Binder design against carboxymuconolactone decarboxylase from Actinomycetota

Target sequence: MTSEFAYPDPDTLPGELREAVTQRASLNIFRMISHTPNLAPGFLSMAADVLQHNSLPATSRELVILRVGYRYQAGYETYQHVNIGRAIGMREDAIAAAESGATDGLDEREALLLRLTDVLLDRHTLTDAERDEALTVLTANQLADFTLTVGFYQMVCNFLNTFGVRPEN

Starting binder, an 84-residue minibinder: GEFSAEQVLNTAKMAFILLMNMIIDDREDDLSDEEEEEIETMLEMYDEIKELANSGDEDDLEEARELLAELRDAVAEFLDRRQN

Predicted structure:
Amino acid sequence: MTSEFAYPDPDTLPGELREAVTQRASLNIFRMISHTPNLAPGFLSMAADVLQHNSLPATSRELVILRVGYRYQAGYETYQHVNIGRAIGMREDAIAAAESGATDGLDEREALLLRLTDVLLDRHTLTDAERDEALTVLTANQLADFTLTVGFYQMVCNFLNTFGVRPEN
Amino acid sequence: GEFSAEQVLNTAKMAFILLMNMIIDDREDDLSDEEEEEIETMLEMYDEIKELANSGDEDDLEEARELLAELRDAVAEFLDRRQN
């Protein structure tokens, strides 16, 4: 694991960015993203939209995010999103499935999303047949949000791992 | 198994952060007055859970676990109603 990079001094941040970090409980990911005051506002906006305005049901969204986090070995992402999953009532066996990649005990949508997450991570696309299959259980809006959720959390994992972000303790 | 004190606190903290973010969200898909009041009640549950779980008393921790189960159910029901 890469060592934890130094966090920015909050007194050096633009005031609007400092406030945005404080509003998000000064979680370590948000403190660390403040190293890029030029990209942090867009990152914060996209993160908020993916978590609050996703057309995927919240537990489906968290299944996808957790799978990306486990595949990327991003301990901060999986730590936080296990807590988020629990907070929104996600089943413990679904949380465990995100770690293992095993679909036993998952419903049809959950199993499909878990599998297609791995497909995107391994192959960076879906075939026509896989896309058609996804559309049997997802709307076009949900499929679009699914692909963007995977991609966004790949970016988040790369940042977390590169900067060695650790849980707030 | 049962949640440890750390798991209780971390789960409740994430519920709090999620709920606060819904209140401060400026998108036009706004919360009704009734929904805002419902969220405020859940935020108060977080405050109580935090005090109980941090007390170091095993009976308080058990009470915190029970209140967390109520909070998780309330959050899940709230999110389910808003999905449609």

Every structure and binding outcome here comes from computation rather than experiment.

Round 1. I'd call T11I, in the binder's helix 1, a predicted winner for binding. Both threonine and isoleucine rest against target R86 and A87. Trading a hydroxyl for more hydrocarbon probably suits the alanine's methyl group and the nonpolar stem of the arginine. This design becomes the parent, the best so far and the base for further swaps.

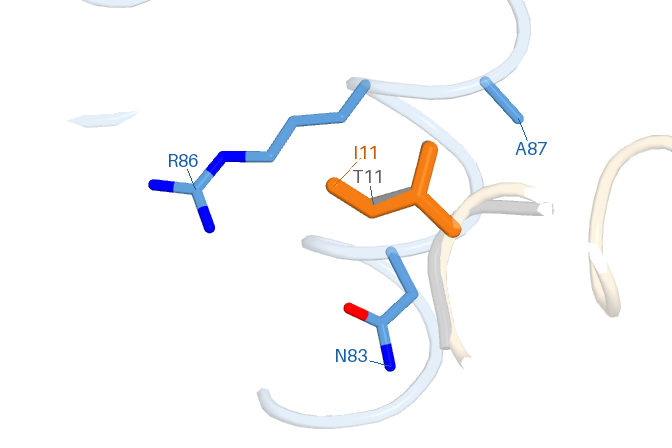
T11I beside target N83, R86 and A87, with the old side chain gray, the new one orange and target residues blue. Here and below, any dashes link polar atoms that lie close in one sampled model; the text goes by what most predictions agree on, which may be fewer bonds.

Round 2. Should I24R, D29P and D30P be adopted, the target is predicted to be held more weakly. At the end of helix 1, R24 hydrogen-bonds to the backbone of target Q23, where this parent's I24 has no lasting contact. Neither loop position engages the target, before or after. Other contacts shift: binder V75 and L79 leave target I88, while A76 reaches it. Adjacent prolines may distort the loop, but the swaps are not separated here.

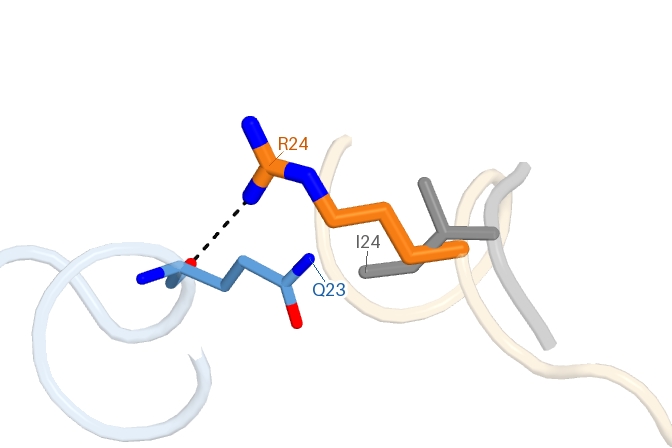
I24R next to target Q23.

Round 3. The likely effect of N10D, M14A and V75I is that modelled binding gets stronger. In helix 1, D10 keeps the hydrogen bond to target Y79, and A14 sits against target N83 and I84 as methionine did. In helix 3, I75 still meets target I88. A charged acceptor, a less crowded position 14 or fuller nonpolar contact could each help, though none can be credited alone. All three swaps enter the new parent.

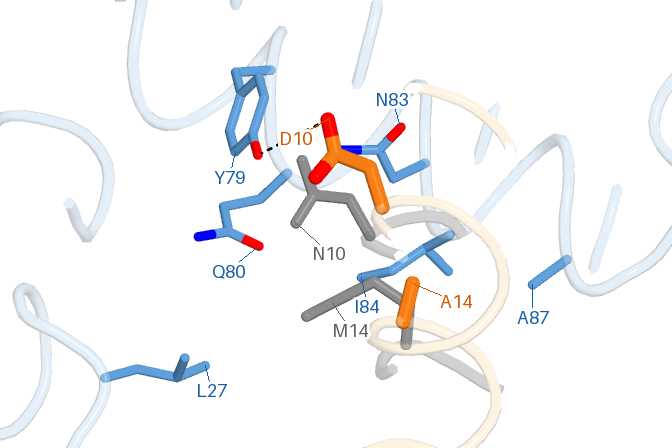
M14A and N10D among target L27, Y79, Q80, N83, I84 and A87.

Round 4. With E28S, predicted binding comes out about equal to the parent's. Neither side chain at this loop position makes lasting contact with the target, which may be why the charge is dispensable. The parent stays.

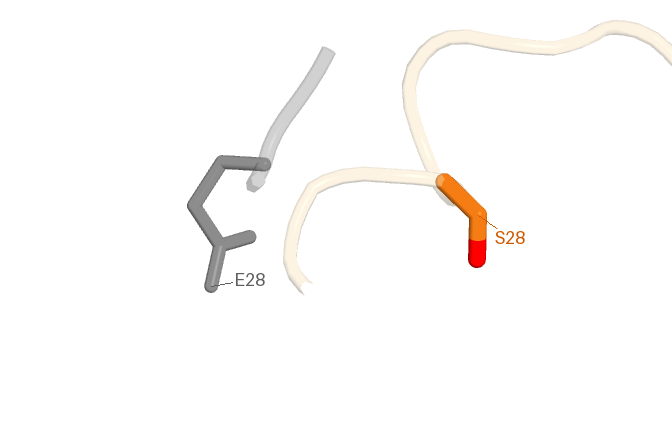
E28S, with the old binder laid onto the new pose and no target residue near enough to draw.

Round 5. G1H, M20Q and Y46V versus the parent: predicted equivalent. These positions, at the N-terminus and in helices 1 and 2, stay clear of the target. Elsewhere, binder K13 gains a salt bridge to target E168 and binder D25 loses its packing against target H53, with no net benefit. The swaps are dropped.

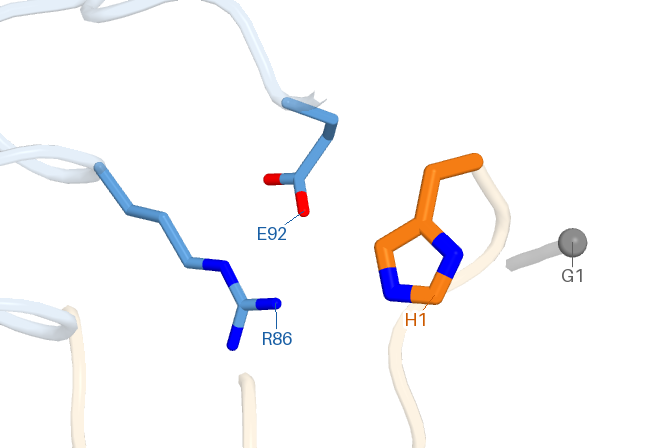
G1H with target R86 and E92.

Round 6. As for I24V, the binder is expected to hold the target much as the parent does. The shorter valine gives up isoleucine's contact with target Q23, and binder Q83 slips off target P57. Both contacts therefore seem to contribute little. The parent keeps I24.

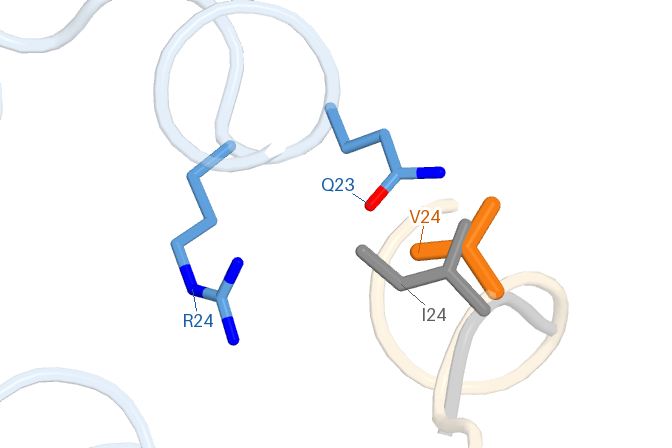
I24V near target Q23 and R24.

Round 7. I'd call L18K a loser for predicted binding, by a wide margin. This helix 1 leucine only grazes target I88. Lysine hydrogen-bonds to target Q52 and the backbone of L51, but brings its positive charge close to target R61. Repulsion, and the cost of stripping water from a charged group, plausibly outweigh the new bonds.

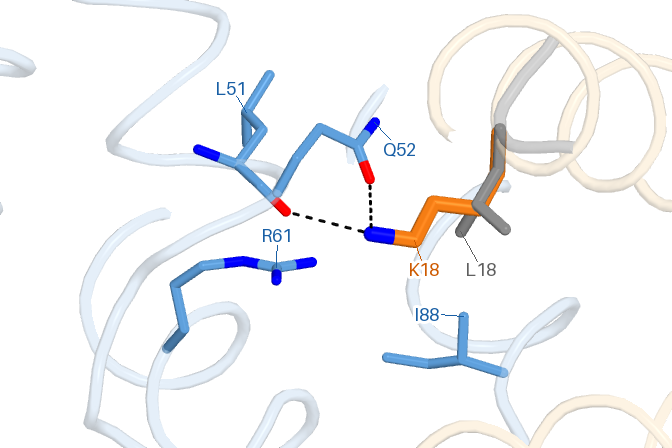
L18K among target L51, Q52, R61 and I88.

Round 8. Should G1H, E28S and Q83H be adopted, the target is expected to be held about equally tightly. H1 only brushes target E92, and S28 remains out of contact. At the end of helix 3, H83 keeps glutamine's contact with target P57 and adds a hydrogen bond to the S55 backbone. These peripheral additions bring no net gain, and the parent stands.

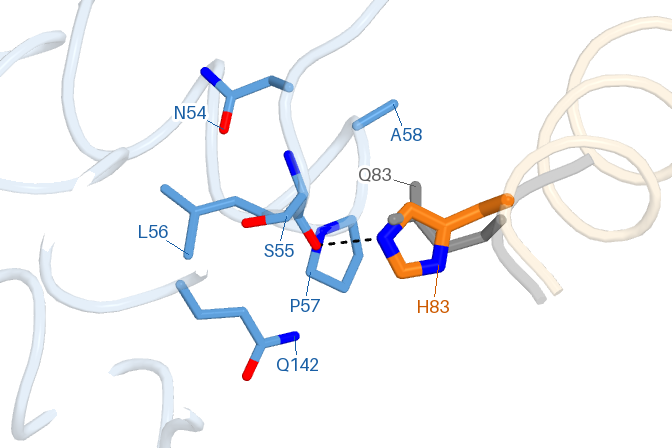
Q83H beside target N54, S55, L56, P57, A58 and Q142.

Round 9. The likely effect of I11V, N21L and L79I is that modelled binding gets much weaker. V11 still meets target R86 and A87, and I79 in helix 3 still meets target I88. In helix 1, N21 lightly touches target Q23, R24 and Q52, whereas L21 leans on R24. A smaller side chain at 11, a lost polar group at 21 or altered branching at 79 could be responsible; the contacts do not say which.

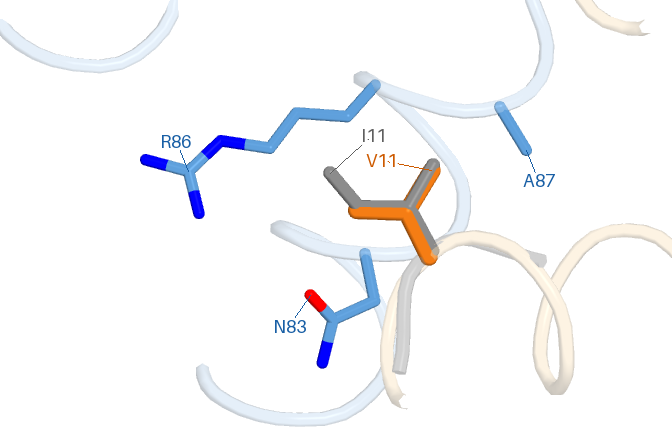
I11V against target N83, R86 and A87.

Round 10. With I24R alone, predicted binding comes out level with the parent's. Nonpolar contact with target Q23 gives way to a hydrogen bond to its backbone, and binder D25 gains one to target Q52. The swap is not kept. Its neutrality points to the prolines as the likelier trouble in round 2, although that round had an earlier parent.

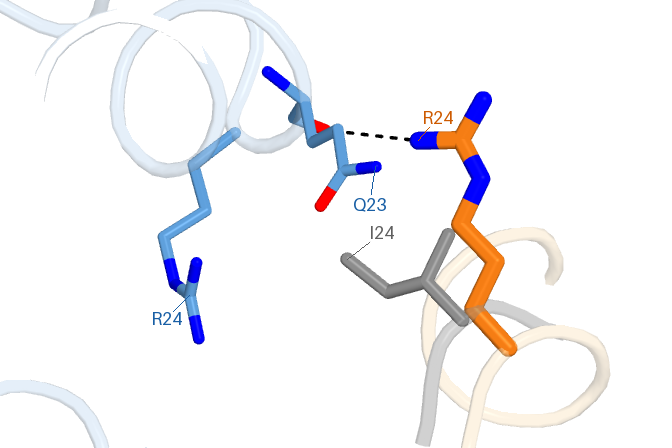
I24R near target Q23 and R24.

Round 11. E2R versus the parent: predicted equivalent. Neither residue at this N-terminal loop position engages the target, so reversing the charge presumably goes unnoticed. E2 stays.

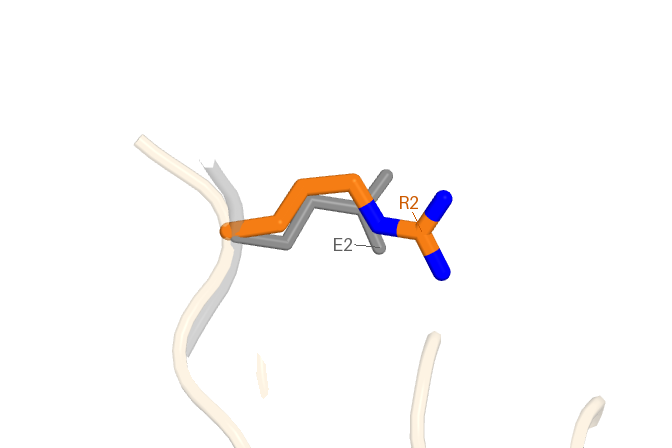
E2R, with no target residue close enough to draw.

Round 12. As for R72M, the binder is predicted to hold the target far more loosely. In helix 3, R72 hydrogen-bonds to the backbone of target R86 and lies against R86 and A87. The methionine variant cannot be placed on the target with confidence, so its contacts are unknown. Methionine has a long nonpolar chain but no side-chain donor, which suggests that arginine's hydrogen bond anchors the pose.

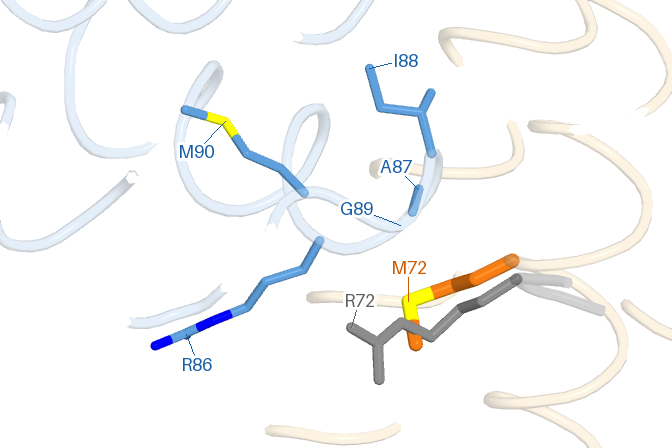
R72M laid onto the earlier design's pose, with target R86, A87, I88, G89 and M90.

Round 13. I'd call I11S a heavy loser for predicted binding. Isoleucine covers target R86 and A87, while the serine variant yields no reliable bound structure. Serine is small and polar, and probably leaves this patch unfilled. That fits isoleucine's advantage over threonine, and is compatible with the loss in the round containing V11.

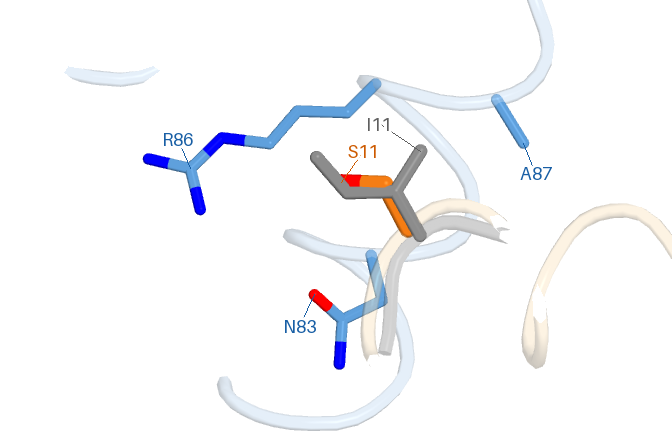
I11S with target N83, R86 and A87.

Round 14. Should D29N be adopted, the target is predicted to be held more weakly. The loop aspartate just skims target H53. Asparagine hydrogen-bonds to target Q52 instead, while binder D25 and R27 both stop packing against H53. The aspartate may help set the loop's shape, an idea that also fits round 2, where proline replaces it.

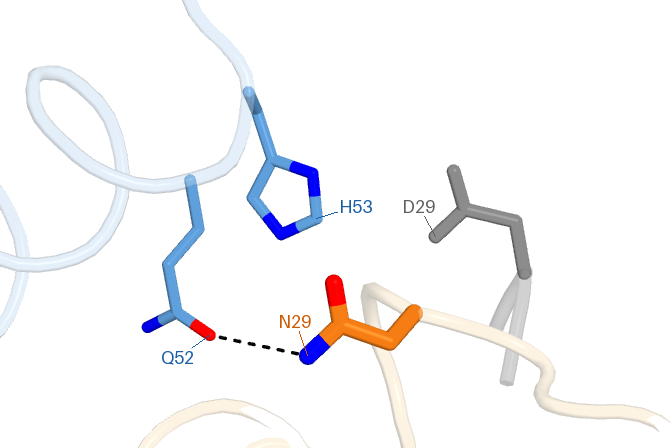
D29N near target Q52 and H53, with the old binder laid onto the new pose.

Round 15. The likely effect of R27E is that modelled binding gets neither stronger nor weaker. The loop arginine forms a salt bridge with target D49 and rests on H53, and glutamate does neither. The contacts do not explain this tolerance, though salt bridges exposed to water often contribute little. The parent keeps R27.

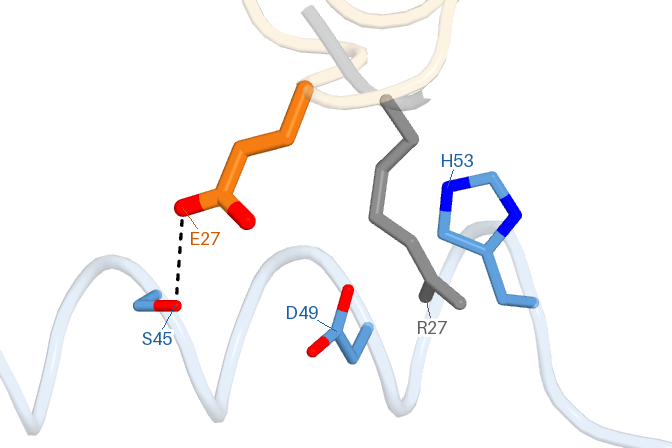
R27E with target S45, D49 and H53.

Round 16. With A76M, predicted binding comes out weaker than the parent's. This helix 3 alanine only just reaches target I88, whereas methionine presses against I88 and G89. More contact does not help here, perhaps because the longer side chain crowds a close approach between binder and target.

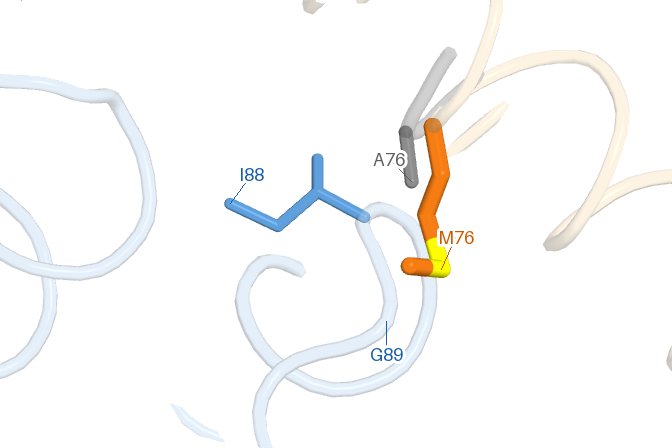
A76M against target I88 and G89.

Round 17. I24R, Q83H and N84Q versus the parent: predicted worse. R24 and H83 hydrogen-bond to the backbones of target Q23 and S55, respectively, and the C-terminal residue 84 stays off the target in either form. I24R is neutral alone and Q83H appears in a neutral set, so N84Q or the combination may be responsible. The contacts offer no clear cause.

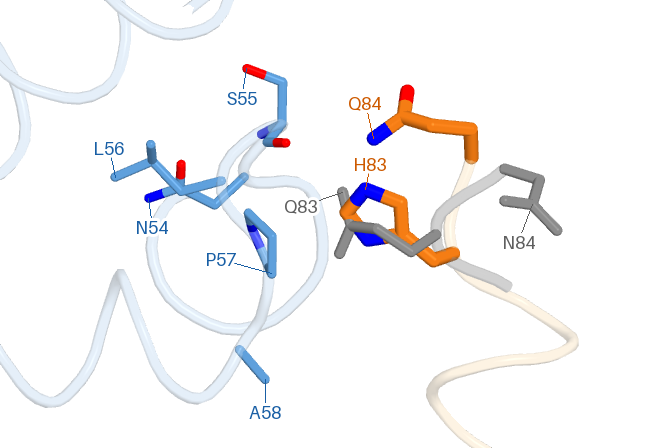
Q83H and N84Q beside target N54, S55, L56, P57 and A58.

The best design is the parent from round 3, carrying N10D, T11I, M14A and V75I. It is predicted to bind better than the starting binder, with a confidently modelled interface.

Final sequence: GEFSAEQVLDIAKAAFILLMNMIIDDREDDLSDEEEEEIETMLEMYDEIKELANSGDEDDLEEARELLAELRDAIAEFLDRRQN

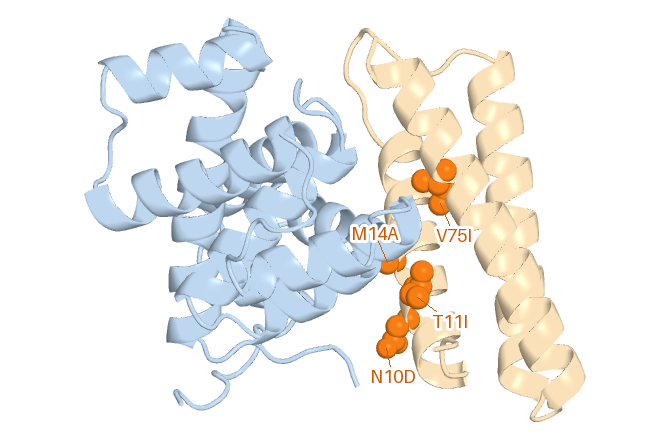
The whole final complex, with the target pale blue, the binder pale orange and side chains that differ from the start as orange spheres.

The predictions favor a binder that grips the target's helical stretch from Y79 to I88. Target R86 and A87 matter most clearly, calling for a sizeable nonpolar side chain at binder position 11, where isoleucine is the best tried, and a long hydrogen-bond donor at 72, here arginine. The favored design also offers an acceptor, D10, to target Y79, a small A14 to N83 and I84, and nonpolar I75 and L79 to I88, though none of these is tested alone.

The predictions also favor keeping leucine at binder 18, aspartate at 29 and alanine at 76. They argue against a positive charge near target R61, a small polar residue at 11, extra bulk against target I88 and G89 and, less surely, prolines at 29 and 30. Binder positions 2, 24, 27 and 28 tolerate the single swaps tried, and new hydrogen bonds around target Q23, Q52 and S55 bring no predicted gain in any design that makes them.